# Reading a nanobody interface, side chain by side chain

The target was a bacterial protein, the restriction endonuclease type II NgoFVII C-terminal B3-like DNA-binding domain-containing protein.

Target sequence: MAQSGDVYNIEIKEVHMNWGTKRQTQNRESVAGEGYIPIPAQKAKLFDIFNSNALKSTNPKTSEKLGVNLFDCYDQNGFVGKVKATGTSQAGDVYAKQFSGSGNLKLIGTWFQKNNISAGDWIEVSWINATQIFIKKI

Starting nanobody, numbered sequentially: EVQLVESGGGLVQPGRSLTLSCAASGFIIEDQLMGWYRQAPGKQRELVAAIIAGITSYADSVKGRFTISRDNAKNSIYLQMNSLRPEDTALYYCAALKHSFKNDRYWGQGTQVTVSS

Structure prediction before any mutation:
Amino acid sequence: MAQSGDVYNIEIKEVHMNWGTKRQTQNRESVAGEGYIPIPAQKAKLFDIFNSNALKSTNPKTSEKLGVNLFDCYDQNGFVGKVKATGTSQAGDVYAKQFSGSGNLKLIGTWFQKNNISAGDWIEVSWINATQIFIKKI
Amino acid sequence: EVQLVESGGGLVQPGRSLTLSCAASGFIIEDQLMGWYRQAPGKQRELVAAIIAGITSYADSVKGRFTISRDNAKNSIYLQMNSLRPEDTALYYCAALKHSFKNDRYWGQGTQVTVSS
């Protein structure tokens, strides 16, 4: 479980910043303004950041999440929104791979725009406690 | 040179209050995650309170009794400790992130708080 003072830095690349580009080879359109903050695999393991599908048990009455995967996200201006740690649970890989807006796929992309994040910029993610994170451009 | 200097520890009776101070030098604390930790003999160091920007967090054992605060003009953080109990007896440390790329922290030397009749 992540604890106060845990931190990682990550370079934001163009793939993390969905720009709403329409894809001619697919049946669906991209959602404009979608984005996410990647989580390095080593940090996900070190801090026990599990994807939202990870459970200790298949019994719903006794099932617990393997860890915290929903966070209140803040920056220097205050509350940014709720973010969810997500990834794939196939083949037993239960660690999260990114943070994205919980119930709002545009949350992170909007934050990138408001904070002038471009490909090549770095972001610091730090834990205030087990359920609250702070993000800033560095 | 980065330094964190704690002060304000001492011997107090149960139910009394103390204020701890931590003066930082060599860096600006305003946008840094700062915290108070404590370590009792034979126990692991534990987080007591943390602050970054206007956001605070507390260990369950001290919620409602302890308050962390920051004074940017004095480059200092404080811990107001009310309703002290013998279980609060520990060496209290101020901490700050040393370098965000290394996940290291700066630590002070600590200030002793002893709560005893």
């Amino acid at each position: 479980m992540a604890q106060s003072g845990d931190v990682y830095n990550i370079e934001i690349k163009e793939v993390h910043m969905n720009w709403g580009t329409k894809r001619q080879t697919q049946n669906r359109e991209s959602v404009a303004g979608e984005g996410y903050i990647p989580i390095p695999a080593q940090k996900a393991k070190l801090f026990d950041i599990f994807n939202s599908n990870a459970l200790k048990s298949t019994n719903p009455k006794t099932s617990e999440k393997l860890g915290v995967n929903l966070f209140d996200c803040y920056d220097q201006n205050g509350f940014v929104g709720k973010v969810k740690a997500t990834g794939t649970s196939q083949a037993g890989d239960v660690y999260a791979k990114q943070f994205s807006g919980s119930g709002n796929l545009k949350l992170i992309g909007t934050w990138f725009q408001k904070n002038n994040i471009s490909a090549g910029d770095w972001i610091e993610v730090s834990w205030i406690n087990a359920t609250q994170i702070f993000i800033k451009k560095i | 040179e980065v330094q964190l200097v704690e002060s304000g520890g001492g011997l107090v009776q149960p139910g009394r209050s103390l204020t701890l101070s931590c003066a930082a030098s060599g860096f600006i604390i305003e946008d840094q995650l700062m915290g108070w930790y404590r370590q009792a003999p034979g126990k692991q160091r534990e987080l007591v309170a943390a602050i970054i920007a206007g956001i605070t967090s507390y260990a369950d054992s001290v919620k409602g009794r302890f308050t962390i605060s920051r004074d940017n003009a004095k480059n200092s953080i404080y811990l107001q400790m009310n309703s002290l109990r013998p279980e609060d007896t520990a060496l209290y440390y101020c901490a700050a992130l040393k370098h965000s790329f290394k996940n290291d922290r700066y630590w002070g030397q600590g200030t002793q708080v002893t709560v005893s009749s």

Every structure here, and every gain, loss or tie in binding, was estimated by computation rather than measured.

## The CDR2 and CDR3 loops

The first mutant was S57F/F101L. In CDR2, S57 hydrogen-bonded to target N129, while F101 in CDR3 lay against target N9 and W122. Judged against the starting baseline, the pair conferred diminished predicted binding and was set aside.

F57 traded the hydrogen bond for contact with target Y74, I128 and Q132, and binder I52 and I55 lost some of their packing. L101 kept target N9, lost W122 and made a backbone hydrogen bond to K43. The new ring may have crowded its CDR2 neighbours, though either substitution could have been responsible.

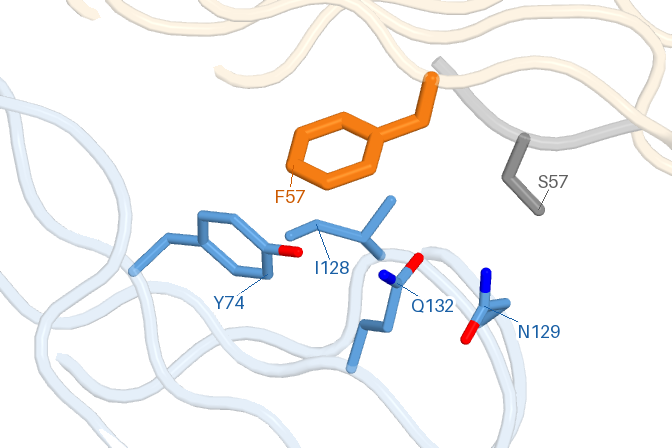
S57F beside target Y74, I128, N129 and Q132, with the old side chain in gray, the new one in orange and target residues in blue. Each close-up shows one of several predicted models, with close polar atoms joined by dashes; the description keeps to bonds found in a majority of the models.

Next came I55Y/T56Q. I55 rested on a hydrophobic patch of target Y74, I128 and F134, whereas T56 only grazed target Q132. What the pair produced was far weaker predicted binding, and the baseline stayed. The mutant could not be placed reliably on the target, so no contacts explained the loss. Tyrosine may have been too bulky for the patch, but its effect could not be separated from that of T56Q.

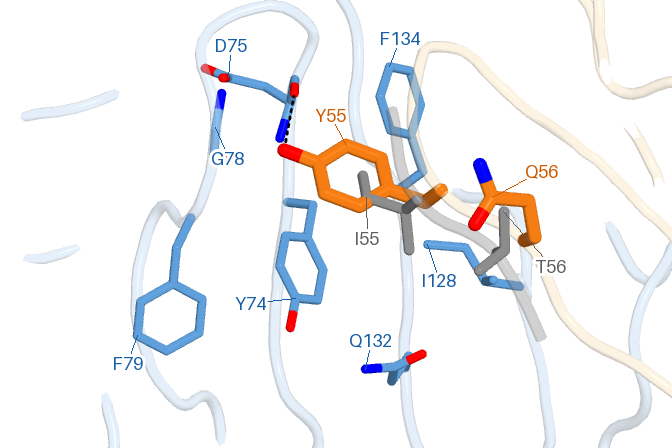
I55Y/T56Q near target Y74, I128, Q132 and F134.

H99S/N103F altered CDR3, where H99 had no consistent partner and N103 touched target V7. The computed result was an improvement, and this mutant became the baseline.

S99 hydrogen-bonded to target E124 and K136, and F103 spread across target V7, Y8, N9 and E124. A small hydroxyl among charged residues and a broad ring over the strands plausibly outweighed two losses, the bond from binder S100 to target E124 and the packing of binder F101 on target N9. Neither substitution was tested alone.

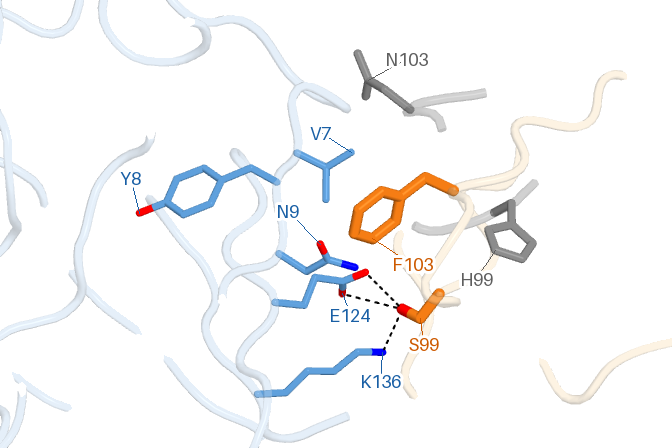
H99S/N103F with target V7, Y8, N9, E124 and K136, the old binder overlaid on the new pose.

A53V enlarged a CDR2 residue that sat against target F134. Applied to this binder, it was predicted to be roughly neutral, so alanine stayed. V53 kept F134 and reached target Q76, while the binder's framework residue Y37 gained a hydrogen bond to the backbone of target S4. There seemed to be room for valine, but little reward for filling it.

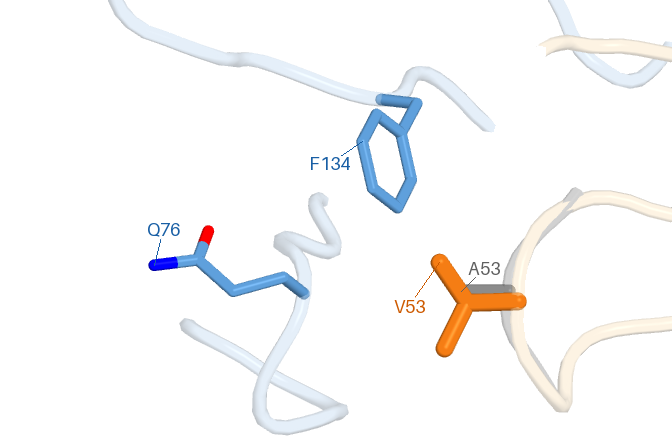
A53V next to target Q76 and F134.

## The base of CDR3, and CDR1

R105H replaced an arginine that, in this baseline, only brushed target S4 and G5. By comparison, the mutant showed greatly diminished binding in the model and was dropped. H105 packed against target G5, but the binder shifted and its L97 lost contact with target V7. Arginine may have helped set the binding orientation more than its light contacts suggested.

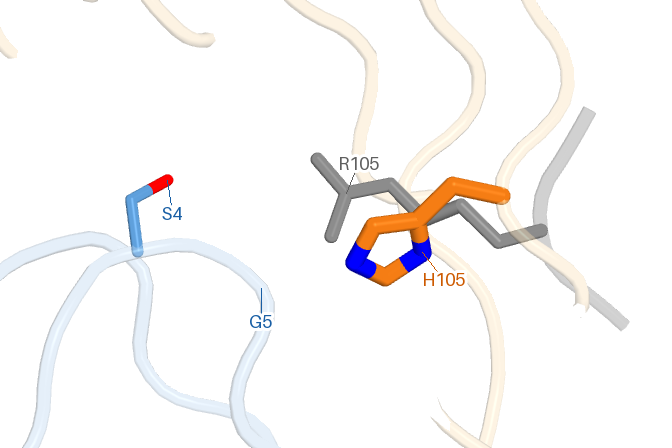
R105H alongside target S4 and G5.

L97V shortened the CDR3 leucine that leaned on target V7. This left predicted binding essentially unaltered, and leucine was retained. V97 touched target G5 instead, and binder R105 also settled against G5. The new contacts may have roughly paid for the lost one.

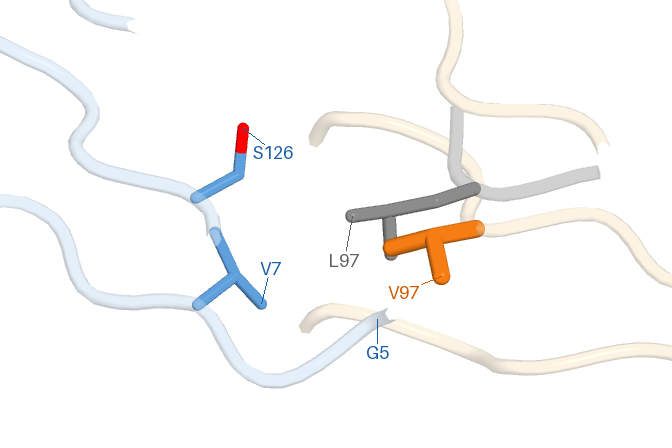
L97V with target G5, V7 and S126.

In CDR1, Q32Y put an aromatic ring in place of a glutamine that skimmed target K136. The prediction was a regression from the baseline, so Q32 stayed. Y32 made no more than glancing contact with K136 either. Elsewhere, binder S57 gained packing on target N129, and binder R105 a hydrogen bond to the backbone of target G5. These contacts did not explain the decline.

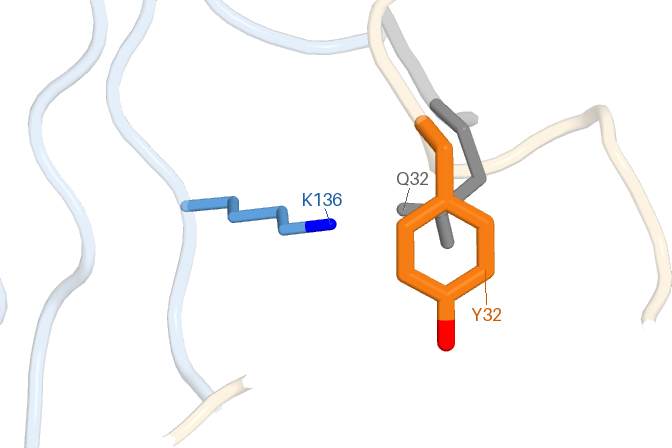
Q32Y near target K136.

## Polar contacts and packing in CDR2 and CDR3

S57R/L97K introduced long, positively charged side chains where S57 had hydrogen-bonded to target N129 and L97 had touched target V7. The combination was predicted to be highly detrimental and was not kept. No dependable binding arrangement emerged. Both sites may have been too confined for such residues, but the blame could not be divided.

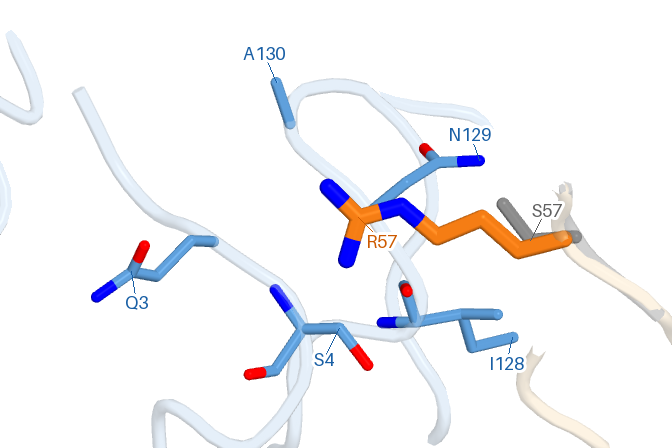
S57R with target Q3, S4, I128, N129 and A130, the mutant overlaid on the earlier design's pose.

L97I exchanged the leucine on target V7 for its isomer. Relative to the baseline, it reduced predicted binding, and leucine again remained. Like valine, I97 met target G5 rather than V7. Branching close to the backbone may have made its extra carbon awkward to accommodate, though the contacts alone did not distinguish it from valine.

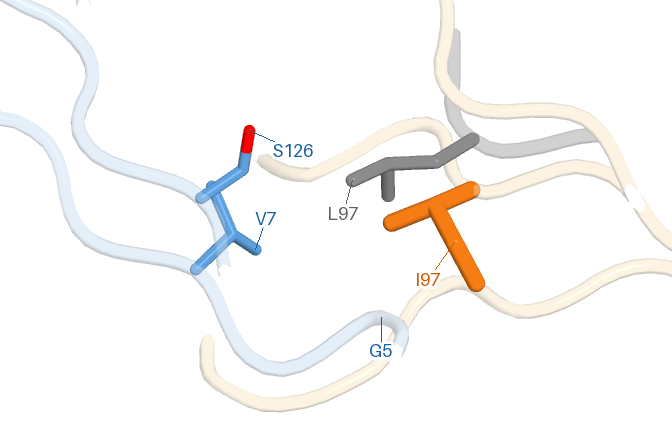
L97I beside target G5, V7 and S126.

S100P changed a CDR3 serine that lay just within reach of target N9 and E124. What followed was much weaker computed binding, and the mutant was discarded. The binder adopted a different pose, with P100 against target Y74. Proline restricts the backbone and removes its amide hydrogen, so it probably disturbed a loop shape on which other contacts depended.

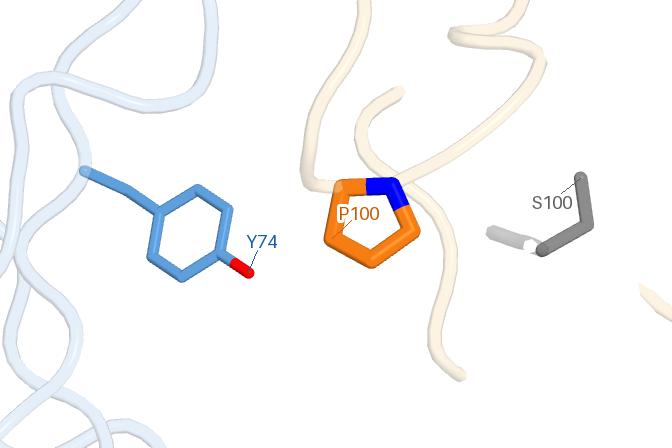
S100P and target Y74, with the old binder superimposed on the new pose.

I52M/S57F altered two CDR2 contacts, the packing of I52 against target I128 and F134 and the bond from S57 to target N129. The model registered a large step back, leaving the baseline in place.

M52 touched target F134 and K136, while F57 again lay on target Y74, I128 and Q132. Binder I55 lost target I128, although binder L33 picked it up. Both mutants containing F57 thus pulled I52 and I55 off I128, which suggested competition for the patch, though neither isolated the ring's effect.

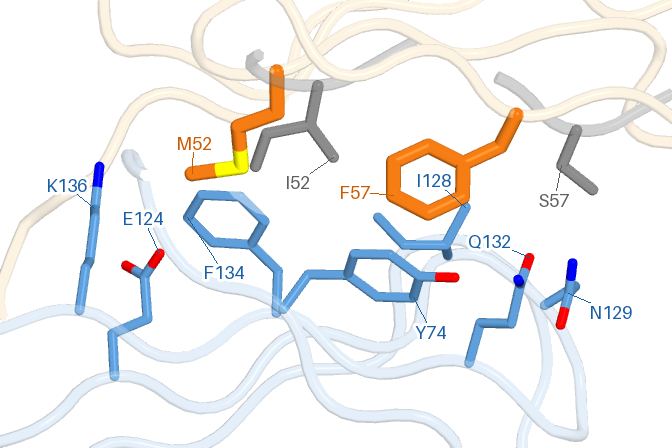
I52M/S57F among target Y74, I128, N129, Q132, F134 and K136.

S99Y placed a large aromatic residue where serine hydrogen-bonded to target E124 and K136. In this binder, it was predicted to be very harmful, and serine was kept. Y99 made neither bond and only grazed target N9. Since histidine had also found no steady partner here, the site appeared to suit a small residue with its polar group close to the backbone.

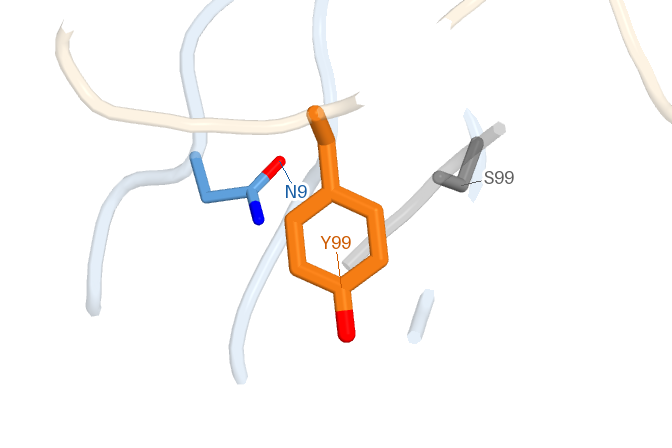
S99Y and target N9, with the old binder superimposed on the new pose.

S57Q lengthened the side chain bonded to target N129 while keeping it polar. Set against the baseline, it sharply diminished predicted binding and was not carried forward. The model found no trustworthy placement, so there were no new contacts to inspect. Polarity alone was apparently insufficient, and a need for serine's short reach would also fit the phenylalanine and arginine mutants.

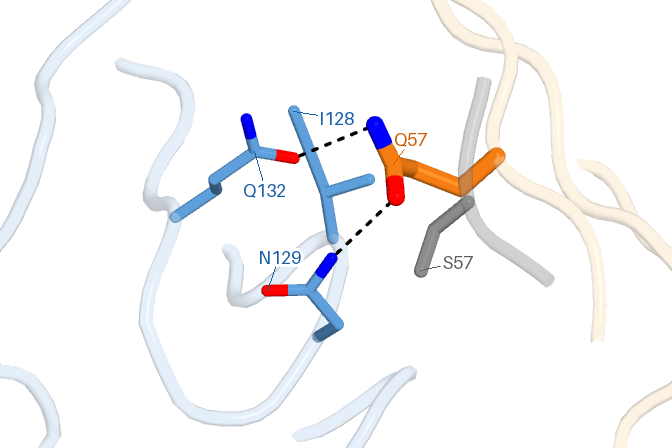
S57Q near target I128, N129 and Q132.

## Around target V7 and I128

L97E/F103L changed two residues that touched target V7, with F103 also covering target Y8, N9 and E124. The pair produced far weaker modelled binding, and the baseline held.

E97 lay against target G5, and L103 retained only a faint contact, with target K43. Binder Y37 gained its bond to the backbone of target S4. A charge beside a nonpolar surface, the missing ring or both could have accounted for the loss.

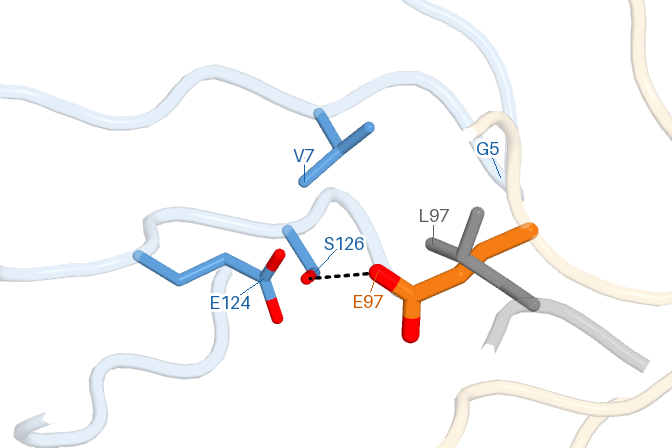
L97E with target G5, V7, E124 and S126.

L97T put a small, branched, polar residue in place of the leucine on target V7. The computed outcome was an improvement, making this mutant the new baseline.

T97 touched both G5 and V7 on the target. Binder S99 gained packing against target V7 and Y8, and binder Y37 bonded to the backbone of target S4. Threonine may have let CDR3 sit closer to the strand. Size was unlikely to be the whole reason, since the similarly shaped valine had been neutral. That pointed to the hydroxyl, although no hydrogen bond from it to the target appeared.

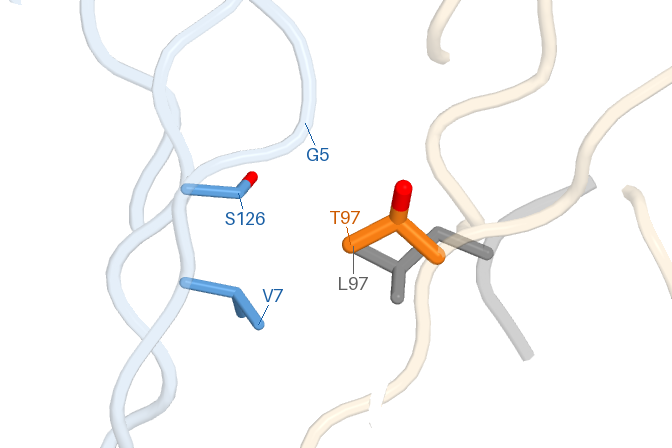
L97T alongside target G5, V7 and S126.

I55V trimmed a carbon from the CDR2 residue covering target Y74, I128 and F134. It was predicted to be about neutral for binding, and isoleucine stayed. V55 held on to Y74 and I128 but lost F134, perhaps at little cost because binder I52 and A53 already covered that ring.

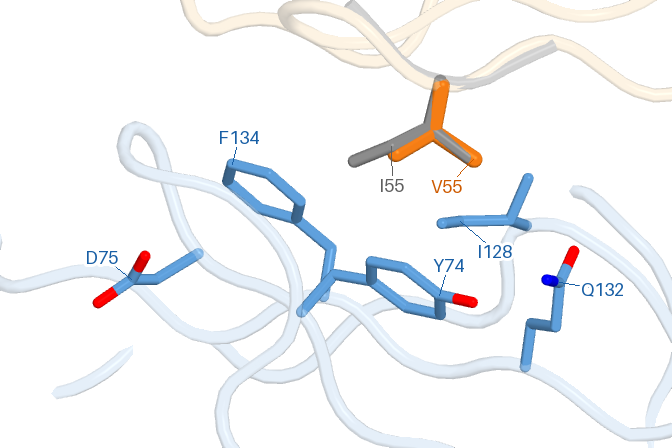
I55V beside target Y74, D75, I128, Q132 and F134.

## The interface as a whole

The best design carried L97T/H99S/N103F. Its predicted binding was far better than that of the starting nanobody, and its interface was modelled with confidence.

Final sequence: EVQLVESGGGLVQPGRSLTLSCAASGFIIEDQLMGWYRQAPGKQRELVAAIIAGITSYADSVKGRFTISRDNAKNSIYLQMNSLRPEDTALYYCAATKSSFKFDRYWGQGTQVTVSS

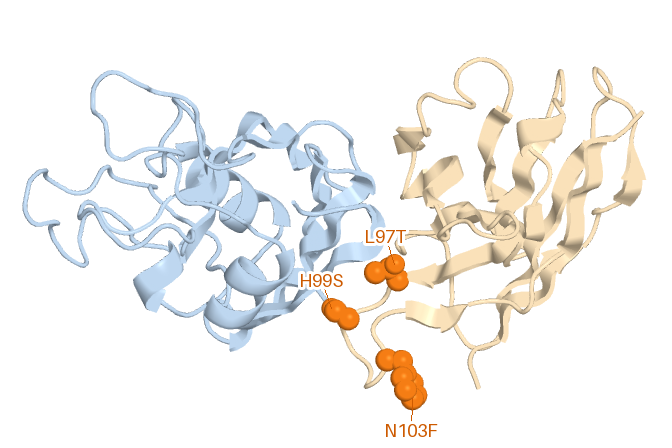
The whole final complex, with the target in pale blue, the binder in pale orange and side chains that differ from the start as orange spheres.

The predictions favored a binder that engaged two areas of the target's strands. At the hydrophobic patch of target Y74, I128 and F134, they favored aliphatic side chains, supplied by binder L33, I52, A53 and I55, with valine tolerated at 53 or 55. At its edge, they favored the short S57 bonded to target N129. Every mutant with a larger residue at 57 fared worse.

Along target S4 to N9 and nearby E124, the preference was for small hydroxyl-bearing residues in CDR3. T97 covered target G5 and V7, and S99 ended up hydrogen-bonded to target N9 and E124. Around them, binder Y37 and R105 bonded to the target's backbone, binder D104 formed a salt bridge with target K43, and the backbone of binder D31 bonded to target K136. F103 was carried forward but was not among the final model's contacts, so its own contribution remained uncertain.

For this target, the predictions favored keeping threonine at binder position 97, serine at 57 and 99, and arginine at 105. They argued against bulk at 57 or 99, proline at 100, tyrosine at 32 and isoleucine at 97. On the weaker evidence of paired substitutions, they also discouraged a charge at 97 or an aromatic ring at 55.